Engineer: The target is a DUF1997 domain-containing protein from Cyanophyceae, possibly just one domain of it.

Target sequence: MVRFTACQAVTISVPEQPLPIETYLSEPQRLVTALVDKTQVEVLGPNLFRLKIRPLKFVGLTIQPVCDIEIWLEEQTVRLRSNQCHIEGYESFNQKFSMDMQGYLVSQSTSTGKKLRGQANLRVSVDLPSVATLMPRPILVRTGNGLLNSILITLKQRLMRQLITDYCNWATADVTSQSPGSPKHSFS

Starting minibinder: NKKEKKKIKKLQKKFKKHWEKIEKLLQKFFKLIEEGEEENEEEMEEIEEELEEIFREMLEILRENGMGDGEAFKIFMYRILMMLKMIMKALNKN

Modelled complex:
């Protein structure tokens, strides 16, 4: 049994908008669509989402990573944890594998404006086949931790880019949809 | 058993240089993925090719040392490499 771990933190500057980001983040699905492509998401409930990575073909097997994610709101903090993770089409690996991911995202007002702060922790335990003993333990651990860090960094980068874009679109779209016949843009 | 452990230690010693090179290549690979830039695709492919060559060399050494299940090592290493590539590409969609 070998354990790998990773942790990543994020700070995102929030632009001023007519509607607060806290209201935007009160719907958990909005966070999911900022982290991954919506075609990879199955909604199982208001706070439960199934992420399905595109099927991978490997040496005559078709495998598909699947992870169930719970996302909920505690006061003004959005929290996330993995519920169940497995690889469809590779059952023998699932018996030797476990994953735990936890994270949060919270708004914070500062002297220079509003920011989102967050952190995610990823832990993977795996019982590797005997051929893996050919790899020196320090190299194995560093490589596994490096992989988990790269996954979290990739997700962080998507969050930083996509969440703010989506929020700004949402905040302005709602305002413009409630605009009946105002004298607005008549000047040139 | 002790005979199996002695064989593994011998192979670990033979593979020391290979594992060091693999670690350096994988560290580079992870950094290129973290940048998330499409312009890194060529460099990532070069690293994948270097890794595959190292795996082939290690497979030959296993065969030369009576490890008749070199196929098991090949499947294990290629499964890891392909899984890493596919997961990171799925997460880092252009």

How does the binder sit?

Analyst: There are no binding measurements here; every structure and outcome is a computed prediction. The binder's first helix runs along the target from Leu134 to Gln157, with binder Trp19 against target Leu134 and Glu23 paired with target Arg142. Its third helix reaches target Leu56 and Phe58.

Engineer: Binder Lys89 has no steady target contact. Would K89E hurt binding?

Analyst: No, it's predicted to help greatly, and this design becomes the running best. The pose shifts, and Glu89 forms a salt bridge with target Arg54 and packs against Leu56. Removing a positive charge near that arginine may be part of the benefit.

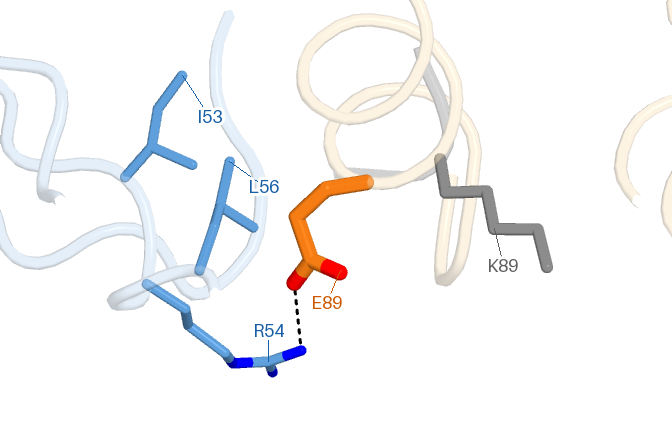
K89E beside target Arg54 and Leu56, with the old side chain gray, the new one orange and target residues blue. Each close-up shows one of several predicted models, with close polar atoms joined by dashes; the text goes by what most predictions agree on, which may be fewer bonds.

Engineer: Assess whether A72F, F76Y, Y78F and I87R damage binding. The old residues touch, respectively, target Pro129, a patch including Met135 and Leu140, Phe58 and Val59, and Ser150 and Ile151.

Analyst: They do; predicted binding suffers badly. The pose moves, Tyr76 hydrogen-bonds to target Thr143, and Arg87 trades its old partners for Thr154. Polar groups may suit these greasy sites poorly, though no substitution is isolated.

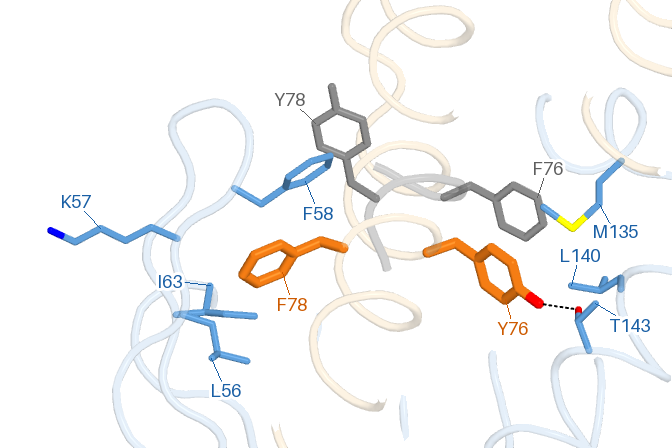
F76Y and Y78F with target Phe58, Met135, Leu140 and Thr143.

Engineer: Characterise the outcome of K74R. Lys74 only grazes target Val59.

Analyst: Predicted binding is essentially unchanged, so Lys74 stays. Arginine keeps the same charge and marginal contact.

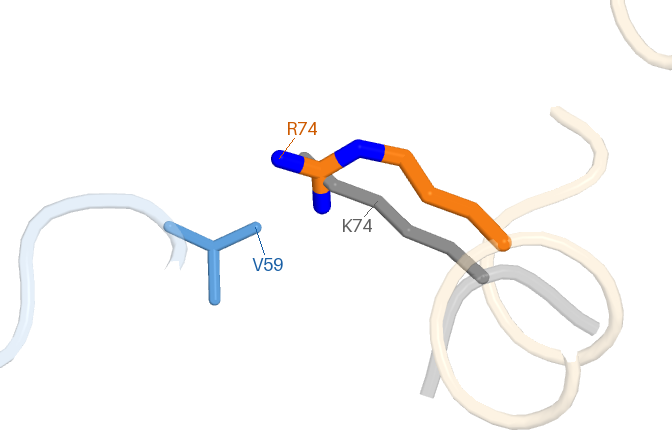
K74R near target Val59.

Engineer: Ile8, Glu34, Ile75 and Leu81 lie against target Leu134, Ile153, Phe93 and Phe58, respectively. Would I8T, E34D, I75G and L81Y hurt?

Analyst: Yes, they're predicted to hurt a lot. Tyr81 still meets target Phe58, but Thr8 and Asp34 hardly reach the target and Gly75 loses steady contact. Shorter side chains probably cost packing, and glycine may loosen the helix.

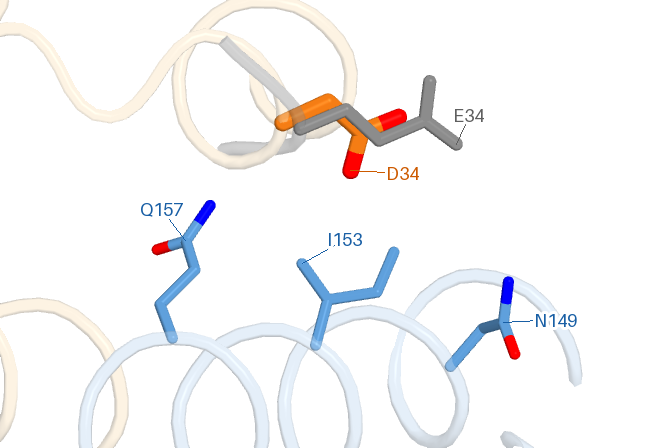
E34D near target Ile153 and Gln157.

Engineer: Assess I33V, R79L, M82E and K93F. Ile33 contacts target Ser150, Ile153 and Gln157; Arg79 hydrogen-bonds to the backbone of target Ser92 and Phe93; Met82 rests on target residues including Phe58 and Ile63; Lys93 touches target Lys38.

Analyst: Predicted binding improves, making this the running best. In a shifted pose, Glu82 pairs with target Arg54, hydrogen-bonds to the Lys57 backbone and packs along Leu56 to Phe58. Leu79 sits against target Phe58 and Phe93. Val33 keeps target Ser150 and Ile153, while the binder's own Phe93 has no steady partner. Matching charge and hydrophobic packing are plausible reasons, but the credit belongs to the group.

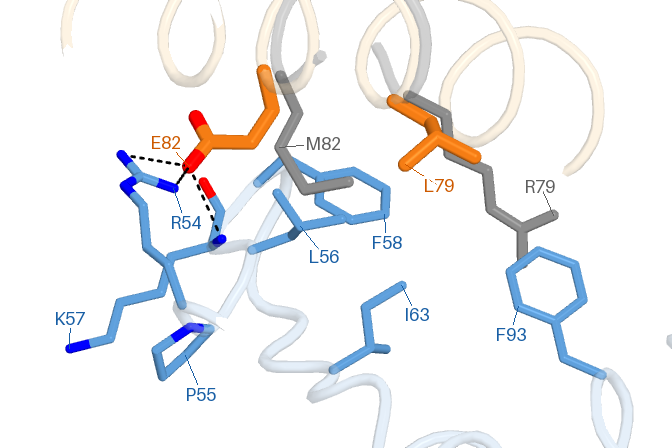
M82E and R79L with target Arg54, Lys57, Phe58 and Phe93, the old binder overlaid on the new pose.

Engineer: Characterise A72V, F73Q, Y78E and L91F. Ala72 brushes target Val131, Phe73 covers Val131 and Leu134, Tyr78 covers Phe58 and Val59, and Leu91 meets Thr154.

Analyst: Predicted binding is impaired. Val72 gains packing and Glu78 hydrogen-bonds to the target's Val59 backbone, but Gln73 loses target Leu134 and Phe91 makes little contact. Giving up two aromatic rings on hydrophobic surfaces may outweigh the gains.

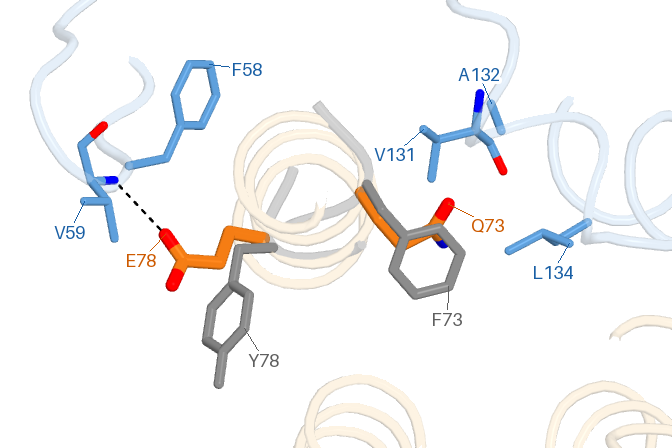
Y78E and F73Q with target Phe58, Val59, Val131 and Leu134.

Engineer: Would L11A, E34L, A72V and F76V hurt? Leu11 packs against target Leu134, Glu34 against Ile153, and Phe76 against Met135 and Leu140; Ala72 skims Val131.

Analyst: Yes, a large loss is predicted. The binder repositions, both valines move toward target Phe93, and Trp19 loses its hold on target Leu134. The larger side chains at 11 and 76 may help fix the pose.

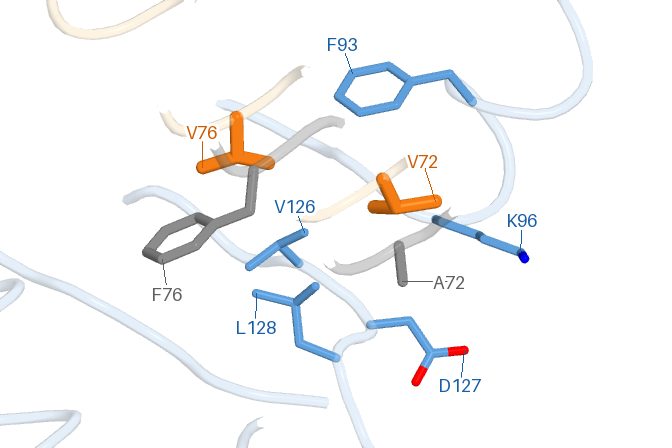
A72V and F76V with target Phe93, Val126 and Leu128, the old binder overlaid on the new pose.

Engineer: Assess L11R, Q27N, Y78E and E82P. Leu11 contacts target Leu134, Gln27 grazes Arg142, Tyr78 covers Phe58 and Val59, and Glu82 engages Arg54 and Leu56 to Phe58.

Analyst: Predicted binding suffers severely. The pose shifts, Arg11 and Asn27 lack steady contacts, and Glu78 and Pro82 keep only target Phe58. Proline cannot form the salt bridge and probably distorts the helix.

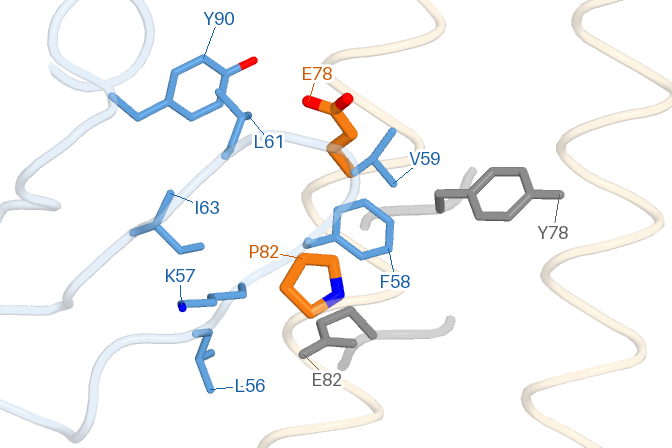
E82P and Y78E with target Leu56, Lys57, Phe58 and Val59.

Engineer: Characterise Q27S, F76Y, I87S and A90N. Gln27 is just within reach of target Arg142, Phe76 sits on Met135 and Leu140, Ile87 on Ser150 and Ile151, and Ala90 on Thr154.

Analyst: Binding is predicted to be heavily impaired. Tyr76 moves to target Phe93, Leu128 and Pro129, and Ser87 loses target Ile151, although Asn90 retains Thr154. This again suggests that 76 and 87 prefer nonpolar side chains.

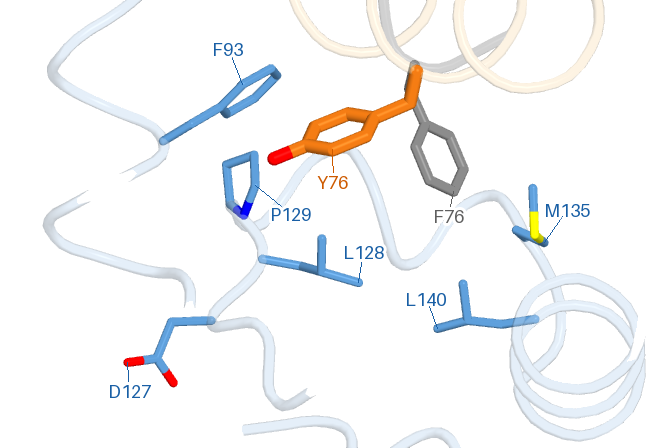
F76Y with target Phe93, Leu128, Pro129, Met135 and Leu140.

Engineer: Would W19L, V33T, I75Y and E82K hurt? Trp19 spans target Leu134 to Pro136, Val33 meets Ser150 and Ile153, Ile75 meets Phe58 and Leu61, and Glu82 pairs with Arg54.

Analyst: Yes, they're predicted to hurt greatly. Each position keeps a single partner. Leu19 cannot make tryptophan's hydrogen bond to the target's Leu134 backbone, and Lys82 may be repelled by target Arg54.

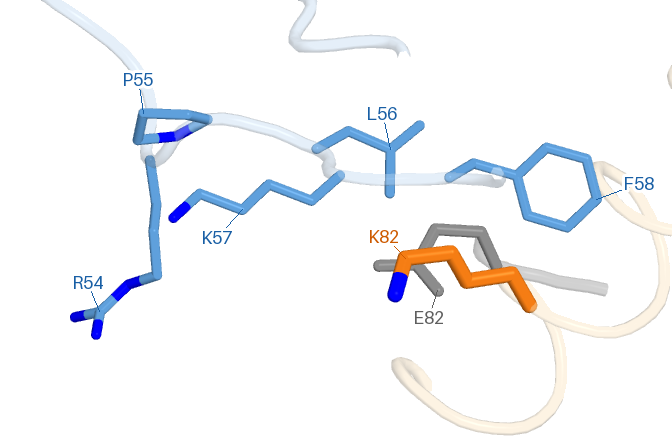
E82K with target Arg54, Leu56 and Lys57.

Engineer: Assess E23K, E34S, I80T and E82R. Glu23 and Glu82 form salt bridges with target Arg142 and Arg54, Glu34 touches Ile153, and Ile80 brushes Thr143.

Analyst: Predicted binding suffers badly. No reliable pose emerges, so there are no contacts to interpret. Reversing both charges that face arginines is a likely cause.

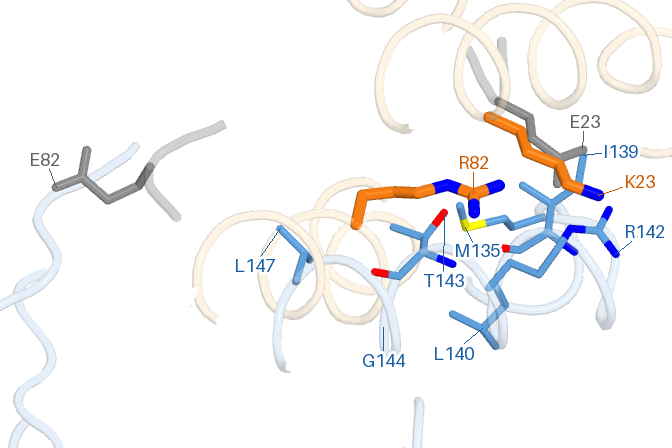
E82R and E23K, with the variant overlaid on the earlier pose and target Ile139, Arg142 and Thr143 drawn.

Engineer: Characterise A90E. Ala90 rests against target Thr154.

Analyst: Predicted binding is about the same, so Ala90 stays. Glu90 forms salt bridges with target Arg54 and Arg158, but binder Glu82 loses its own bridge and backbone hydrogen bond. The changes may cancel.

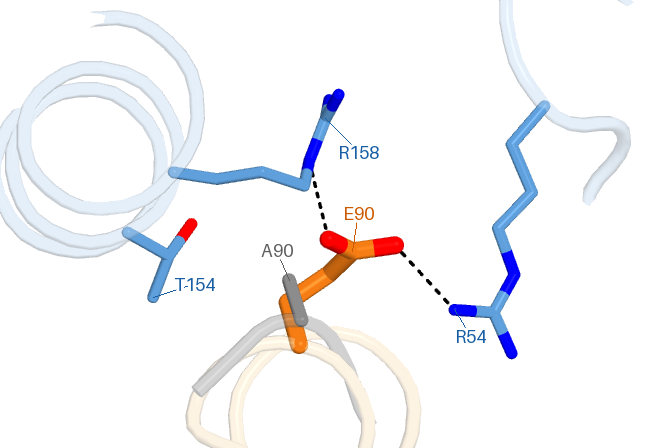
A90E with target Arg54, Thr154 and Arg158.

Engineer: Glu89 pairs with target Arg54. Would E89A hurt?

Analyst: No, the prediction shows no real effect, and Glu89 is kept. Ala89 scarcely reaches the arginine, and binder Glu82 loses its bridge too. These bridges seem dispensable here, so K89E may have helped mainly by removing lysine.

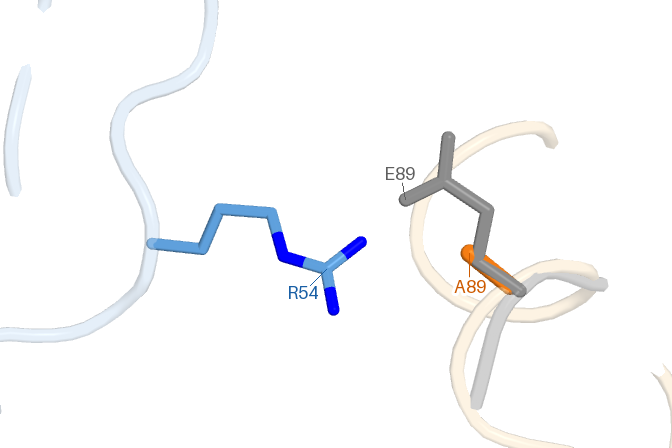
E89A beside target Arg54.

Engineer: Assess L11H, Q27S, L84Y and I87T. Leu11 packs against target Leu134 and Ile87 against Ser150 and Ile151, while Gln27 and Leu84 graze Arg142 and Leu147.

Analyst: Predicted binding drops sharply, and the binder's placement becomes uncertain. Added polarity at 11 and 87 or bulk at 84 could be responsible, but there are no dependable contacts to decide it.

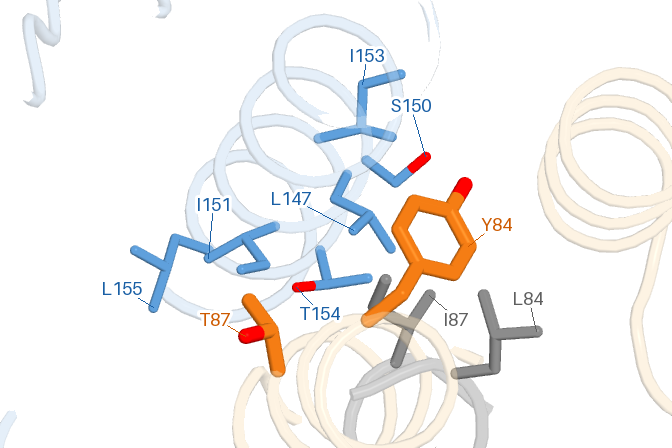
I87T and L84Y with target Leu147, Ser150 and Ile151, the variant overlaid on the earlier pose.

Engineer: Characterise L62E, I75V, Y78E and E82N. Leu62 touches target Leu134, Ile75 touches Phe58 and Leu61, Tyr78 touches Phe58 and Val59, and Glu82 engages Arg54 and Leu56 to Phe58.

Analyst: Predicted binding is impaired. Glu62 has no steady contact, and the other three only skim the target's Leu56 to Val59 stretch. Thinner packing there probably contributes.

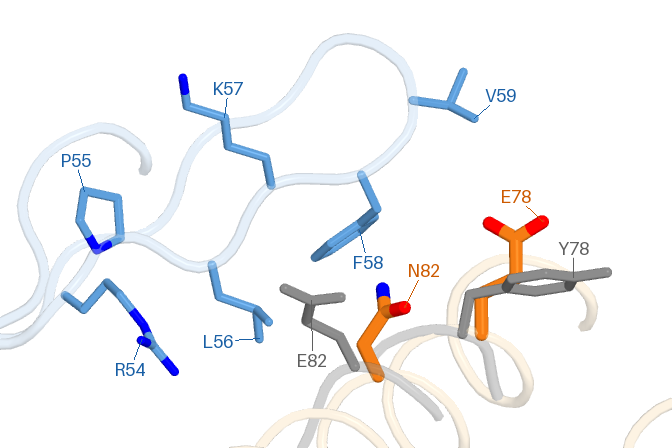
E82N and Y78E with target Arg54 and Leu56 to Val59.

Engineer: Which design is best overall?

Analyst: The one carrying K89E, I33V, R79L, M82E and K93F. It is predicted to bind far better than the start, with a confidently modelled interface.

Final sequence: NKKEKKKIKKLQKKFKKHWEKIEKLLQKFFKLVEEGEEENEEEMEEIEEELEEIFREMLEILRENGMGDGEAFKIFMYLILEMLKMIMEALNFN

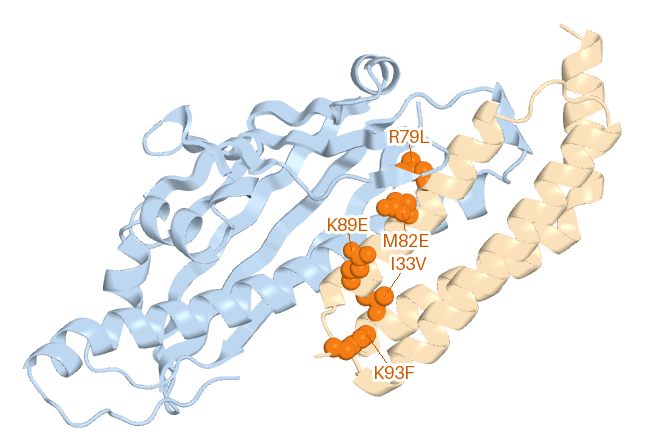
The final complex, target pale blue and binder pale orange, with side chains that differ from the start as orange spheres.

Engineer: What does this target want from a binder?

Analyst: The predictions favor hydrophobic coverage of three regions. Binder Leu11, Trp19, Leu62, Phe73 and Phe76 surround the target's Val131 to Leu140 stretch. Binder Ile75, Tyr78 and Leu79 cover target Phe58 and its neighbours. Binder Phe30, Val33 and Ile87 line the target helix from Thr143 to Ile153.

They also favor glutamate at binder 23 and 82, facing target Arg142 and Arg54, while 89 accepts glutamate or alanine. They disfavor positive charges at those positions, smaller or more polar residues on the hydrophobic patches, and glycine or proline within the third helix. An extra salt bridge brings no automatic gain. Most substitutions came in groups, so these patterns are firmer than the verdict on any one residue.